Minibinder variants against a PspA-associated domain-containing protein

The target is a bacterial PspA-associated domain-containing protein.

Target sequence: MIIRIMSEGQYRMPSGHLDQLNDLDAQVVLAVAQGDQAHFQTTYAQMLDFVRQQGEPVAATELVESDVILPAPDLELKEAQQLFKGEGIIPG

Starting binder: QIPLTKKYLDNVLGSALEIIDIMENDPERRDKNLTLYVFGINRIIKIFRKADDPKYDKTIKRLEKLIQ

Backbone model:
């Protein structure tokens, strides 16, 4: 799975990490639904850190399509409420 | 504020070009993720205008057309 973080680049994620990524996505959805800015900031940072730590960076010169595109890390709660409605961003 | 380094702007350009490709060539994916892509386009335009470099002018024009 190829994941792009906007303004940062692409990461190649092994399929064995998708369950934990989906769990983090669900936590972000919950934090957004609760309207809890501090909880959202923490959980979204954790989700992005998971991608950075467990993914292999893809060189900017490689022409690979992303399976998922994630918003930039400085996302505000109001913006997140429009993006994390219900099902989250990660397919599955 | 994030510094407008070459590396940062190259990453922003990579994101812009991929979003343009999806928006122009993959209507199912565009429609499913439209809010995300419009949000991303608006932020990328602001970043490129802040950079104030003519090399981004064509990309800015393409992005603006997608969100008319």
């Amino acid at each position: 799975m190829i994941i792009r973080i906007m303004s940062e680049g692409q990461y190649r994620m092994p399929s064995g990490h998708l369950d934990q990524l989906n769990d983090l996505d669900a936590q972000v959805v919950l934090a957004v639904a609760q309207g809890d800015q501090a909880h959202f900031q923490t959980t979204y940072a954790q989700m992005l850190d998971f991608v950075r730590q467990q993914g292999e960076p893809v060189a900017a010169t490689e022409l690979v399509e992303s399976d998922v595109i994630l918003p930039a890390p400085d996302l505000e709660l109001k913006e997140a409420q429009q993006l994390f409605k219900g099902e989250g961003i990660i397919p599955g | 504020q994030i510094p407008l380094t070459k590396k940062y702007l190259d990453n922003v350009l990579g994101s812009a070009l991929e979003i343009i490709d999806i928006m122009e060539n993959d209507p199912e994916r565009r429609d499913k993720n439209l809010t995300l892509y419009v949000f991303g386009i608006n932020r990328i335009i602001k970043i490129f205008r802040k950079a104030d470099d003519p090399k981004y002018d064509k990309t800015i024009k393409r992005l603006e057309k997608l969100i008319q």

All structures here are computed models, and the binding outcomes are predicted from them rather than measured.

Trial 1. R43→I replaces an arginine in binder helix 2 that forms salt bridges with target D74 and E79. The variant shows poorer predicted binding than the starting design. I43 makes no lasting contact with the target, probably because a short, uncharged side chain has little to offer two carboxylates.

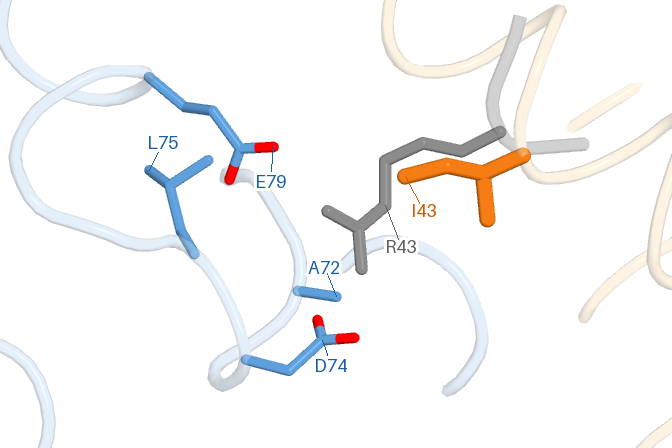
R43→I near target D74 and E79, with the old side chain in gray, the new one in orange and target residues in blue. Throughout, dashed lines are the polar contacts of just the one model drawn; the text counts only contacts that most of the models share.

Trial 2. V12→H and E18→Q alter binder helix 1. V12 rests against target S7, while E18 pairs with target R4, hydrogen-bonds to S66 and touches I69. Predicted binding is down against the start. H12 still meets target S7, and Q18 hydrogen-bonds to target V64 and S66, but the salt bridge to R4 is gone. The lost charge is a likely cause, though H12 may contribute.

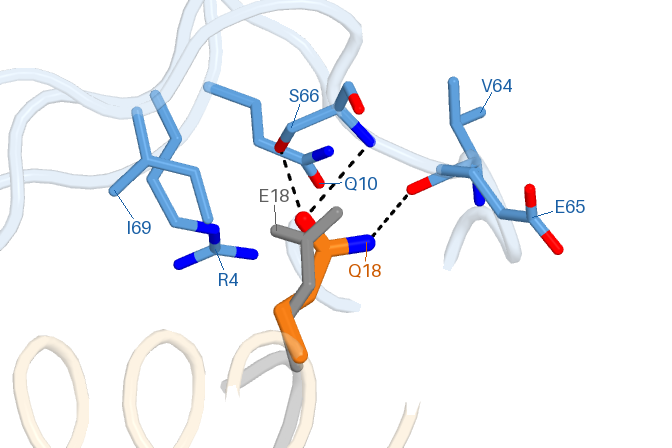
E18→Q with target R4, V64, E65 and S66.

Trial 3. E18→R and I19→Y change the binder's partner for target R4 and the adjacent isoleucine, which lies against target M6. The predicted consequence is a large loss relative to the start. The variant cannot be placed reliably on the target. Repulsion between the two arginines and crowding by the tyrosine are both plausible.

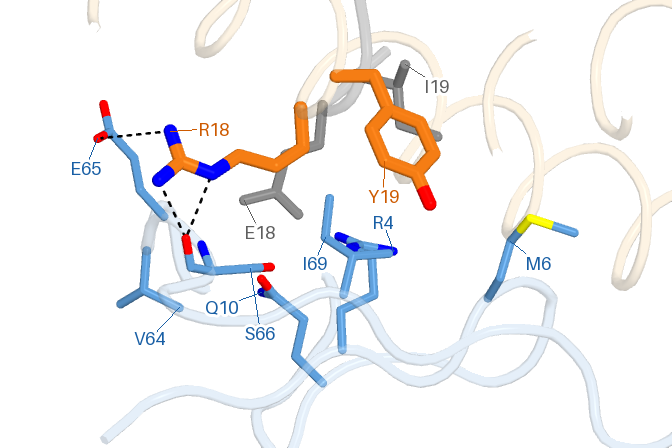
E18→R and I19→Y with target R4, M6 and S66.

Trial 4. E18→Y replaces the same glutamate, and R29→T removes a helix 2 arginine that hydrogen-bonds to the target backbone at S66 and D67. Binding is expected to fall far below that of the start, which remains the best design so far. No dependable binding geometry emerges, perhaps because two attachments to one target loop change at once.

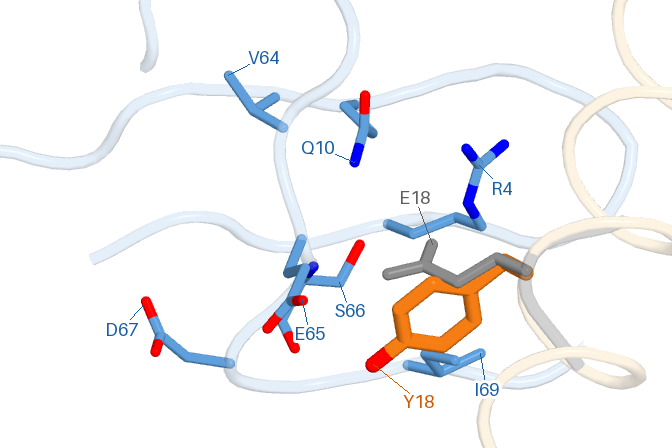
E18→Y, laid onto the earlier design's pose, near target R4, S66 and D67.

Trial 5. E18→D shortens the acid paired with target R4, and D21→H replaces a helix 1 aspartate close to the like-charged target E65. Predicted binding gets better, and both edits are carried forward. D18 keeps the links to target R4 and S66 and adds a hydrogen bond to Q10. Target E65 now hydrogen-bonds to binder H21, touches I22 and forms a salt bridge with R29. Relief of repulsion near E65 is a reasonable explanation, although this trial does not separate the edits.

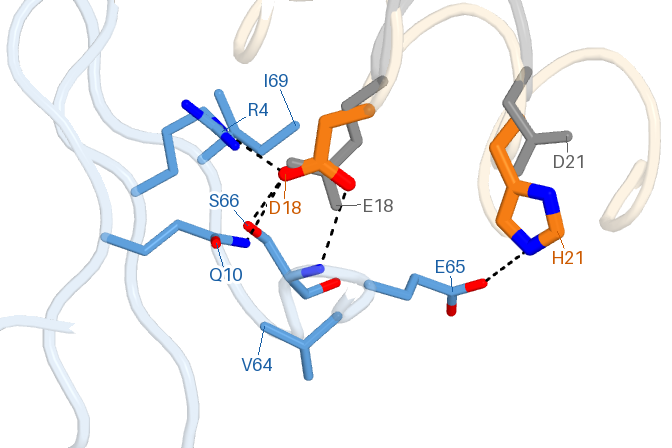
E18→D and D21→H with target R4, Q10, E65 and S66.

Trial 6. R43→L puts leucine in place of the arginine that bridges target D74 and E79. This variant shows poorer modelled binding than the best design so far. Like isoleucine, leucine finds no stable partner. Since leucine is well suited to helices, the missing charge and reach are likelier causes than a disturbed backbone.

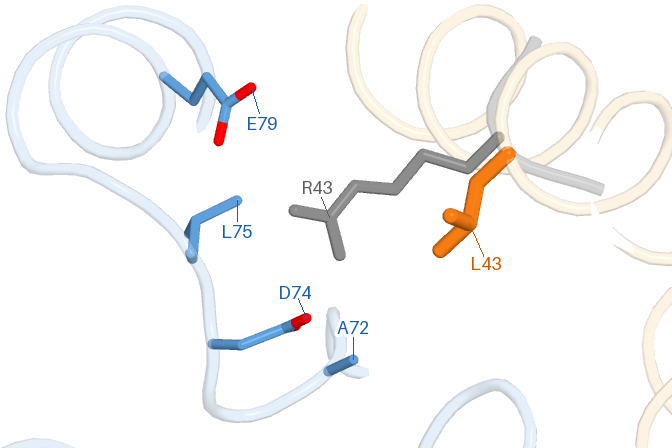
R43→L beside target D74, L75 and E79.

Trial 7. H21→N changes the histidine that lies against target E65 and hydrogen-bonds to it, and L36→V shortens a helix 2 leucine touching target P71 and L83. Computed binding is down against the best design so far. N21 keeps only the hydrogen bond, and V36 reaches L83 but not P71. Reduced packing at either site may outweigh a new contact between binder Y37 and target I69.

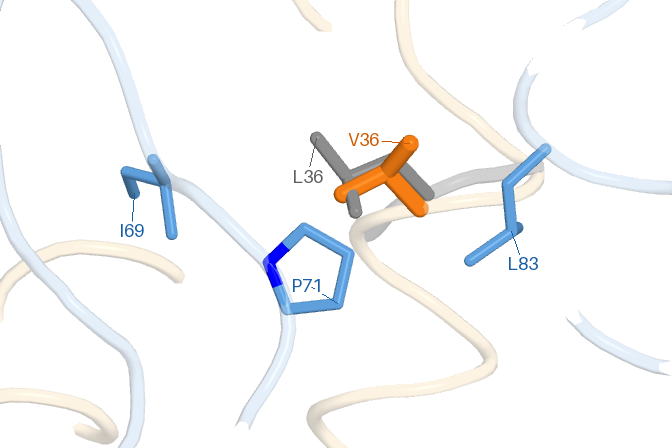
L36→V with target I69, P71 and L83.

Trial 8. R29→I and L36→Q remove the arginine's links to target E65, S66 and D67 and the leucine's contacts with target P71 and L83. The result for complex formation is a large predicted loss. The model settles on no trustworthy arrangement. A nonpolar residue facing a polar loop and a polar one facing a hydrophobic patch could both be mismatches.

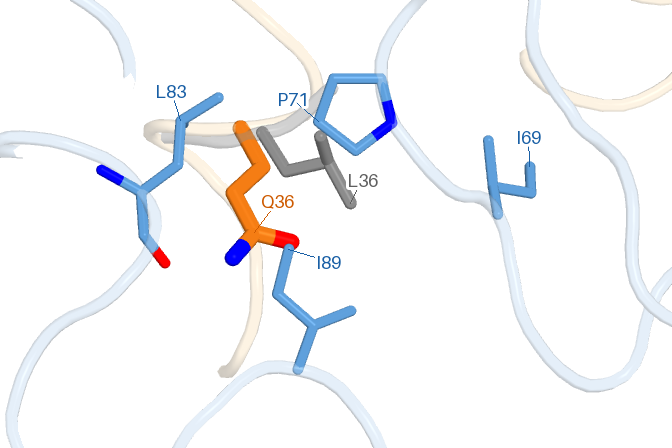
L36→Q, superimposed on the earlier design's pose, near target I69, P71 and L83.

Trial 9. D18→L replaces the aspartate that pairs with target R4 and hydrogen-bonds to Q10 and S66. Binding is expected to decrease sharply relative to the best design so far. The binder's placement becomes too uncertain to assign contacts. This single edit ties the loss to position 18, presumably because leucine supplies neither charge nor side-chain hydrogen bonds to a polar site.

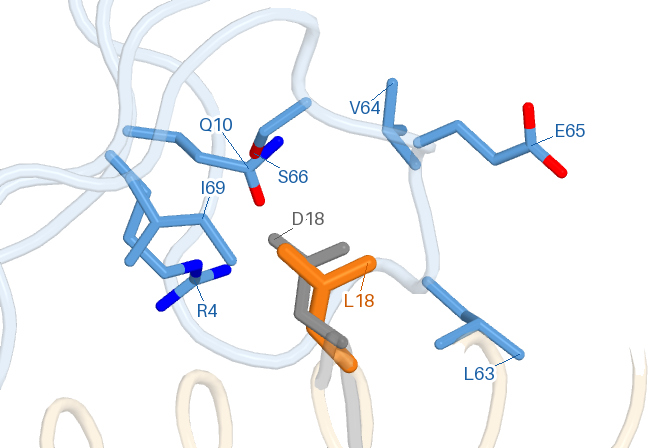
D18→L among target R4, Q10 and S66.

Trial 10. G14→A adds a methyl group in helix 1, where the glycine backbone hydrogen-bonds to target R4. Predicted binding improves, and the edit is kept. A14 only grazes R4, while binder I44 gains a contact with target M6. The local contacts do not explain the gain; alanine may steady the helix better than flexible glycine does.

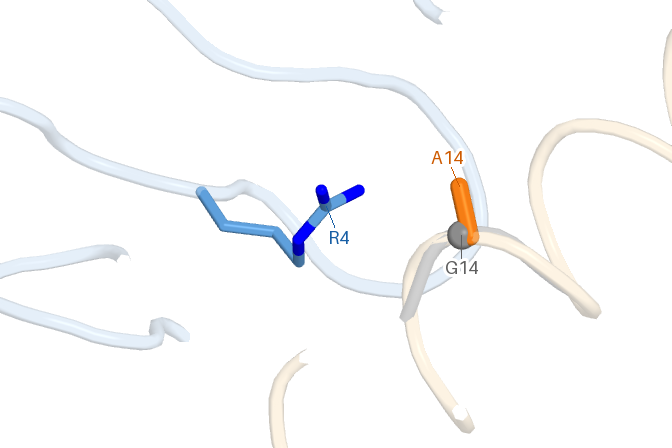
G14→A next to target R4.

Trial 11. V38→I, F39→I and R43→Q all lie in helix 2. V38 has no regular target partner, F39 sits against target L75, E79 and L83, and R43 now pairs with target D74 alone. The variant shows much poorer predicted binding than the best design so far. I39 loses L75, Q43 merely brushes the surface, and I38 stays out of contact. Losing the ring, the salt bridge or both probably accounts for the drop.

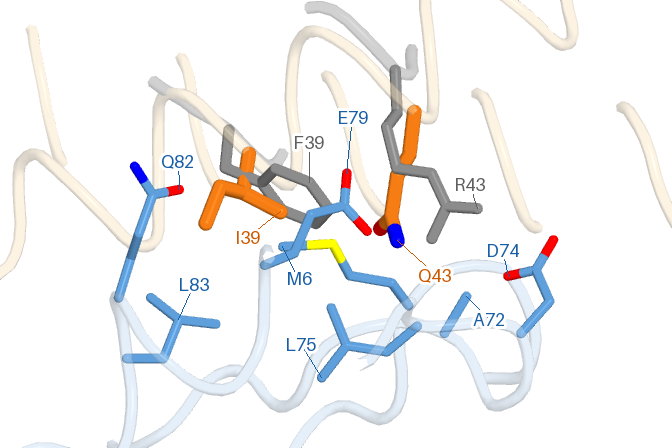
F39→I and R43→Q with target D74, L75, E79 and L83.

Trial 12. I19→V trims a side chain resting on target M6, and R43→V removes the partner of target D74. Modelled binding is far down against the best design so far. V19 still reaches M6, but V43 holds no contact, and binder Y8 and N11 no longer pack against target S7. The lost salt bridge fits the earlier results at position 43, though the smaller V19 may add to the cost.

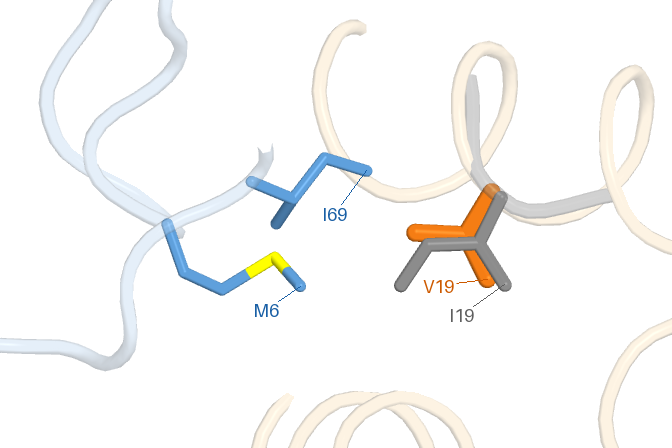
I19→V near target M6 and I69.

Trial 13. T35→L, F39→K and R43→Y change three helix 2 residues. T35 skims target Q82 and L83, F39 covers target L75, E79 and L83, and R43 pairs with target D74. The computed consequence is a large loss in binding. L35 settles against Q82 and L83, K39 forms a salt bridge with E79 but leaves both target leucines, and Y43 meets target S7. These new contacts apparently cannot replace the aromatic packing and the D74 pairing.

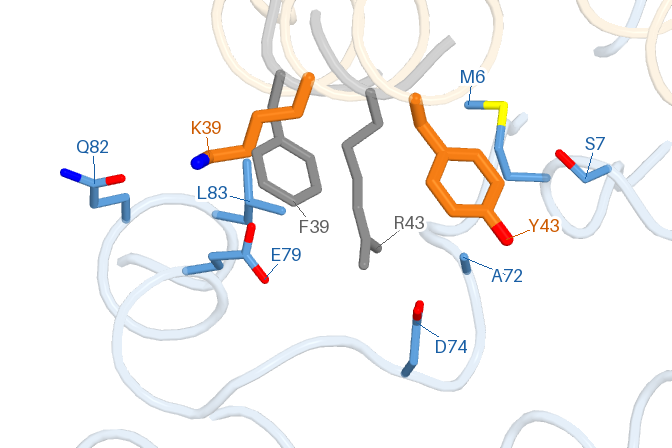
F39→K and R43→Y with target S7, D74, E79 and L83.

Trial 14. D18→E restores the longer acid where aspartate engages target R4, Q10 and S66. Binding is expected to stay about level with the best design so far, so D18 stays. E18 keeps the R4 salt bridge and the S66 hydrogen bonds, although the Q10 bond and some binder contacts with target E65 disappear. Either acid seems to serve, which suggests that D21→H supplies most of the gain in trial 5.

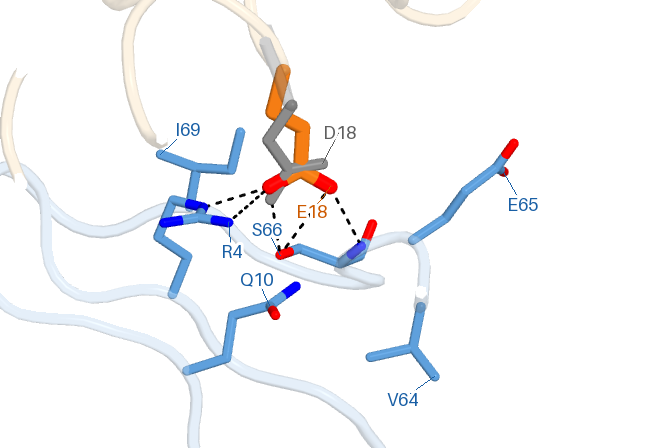
D18→E with target R4, Q10, S66 and I69.

Trial 15. R29→L replaces the arginine attached to target E65, S66 and D67, and F39→W enlarges the ring on target L75, E79 and L83. Predicted binding stays roughly where it is, and neither edit is kept. L29 hardly reaches the loop, whereas W39 retains the ring's contacts, adds target P71 and hydrogen-bonds to E79. A gain at one site may offset a loss at the other, or both edits may matter little.

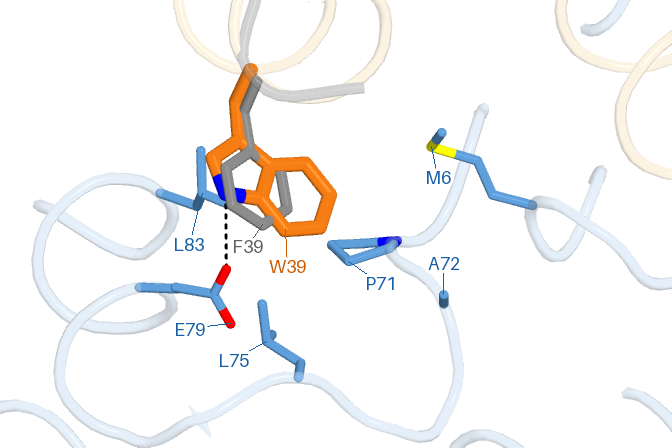
F39→W against target P71, L75, E79 and L83.

Trial 16. S15→D changes a helix 1 serine that touches target M6 and hydrogen-bonds to the target backbone at S7. In helix 2, G40→L replaces a glycine that scarcely meets M6, and K50→R changes a residue with no consistent target contact. The variant shows better predicted binding than the best design so far, and all three edits are kept. D15 preserves the serine's contacts and adds a salt bridge to target R4, L40 fits against target M6 and P71, and R50 remains unengaged. The extra charge pair and hydrophobic packing are the likely contributors, but neither is tested alone.

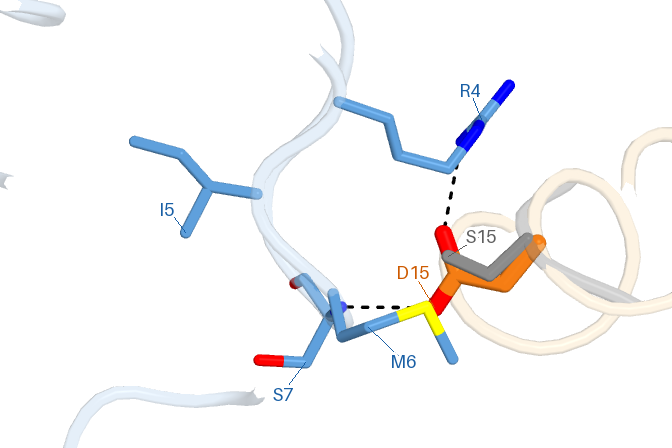
S15→D with target R4, M6 and S7.

The best design overall comes from trial 16 and carries G14→A, S15→D, E18→D, D21→H, G40→L and K50→R. It is predicted to bind far better than the start, and its interface is modelled with confidence.

Final binder: QIPLTKKYLDNVLADALDIIHIMENDPERRDKNLTLYVFLINRIIKIFRRADDPKYDKTIKRLEKLIQ

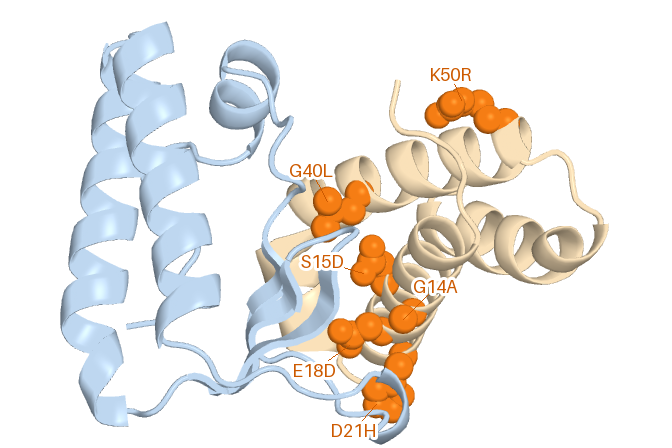
The final complex, with the target in pale blue, the binder in pale orange and side chains that differ from the start as orange spheres.

Against this target, the predictions favor matched charges around a hydrophobic center. On binder helix 1, they favor aspartate or glutamate at position 18, facing target R4 and S66; every variant without an acid there fares worse. The best design adds a second acid at 15 and has alanine rather than glycine at 14. Its histidine at 21 offers target E65 a hydrogen bond where an acid would be expected to repel.

On helix 2, the predictions favor arginine at 43 for target D74 and E79, and an aromatic ring at 39 over target L75 and L83. In the best design, binder I19, L36, L40 and I44 cover the nonpolar surface of target M6, P71 and L83. Binder R29 holds the target loop from E65 to D67, though leucine is tolerated there alongside W39. The changes to avoid are removing the charge at 18 or 43 and, on the weaker evidence of combined edits, placing smaller or polar side chains at 36 or non-aromatic ones at 39.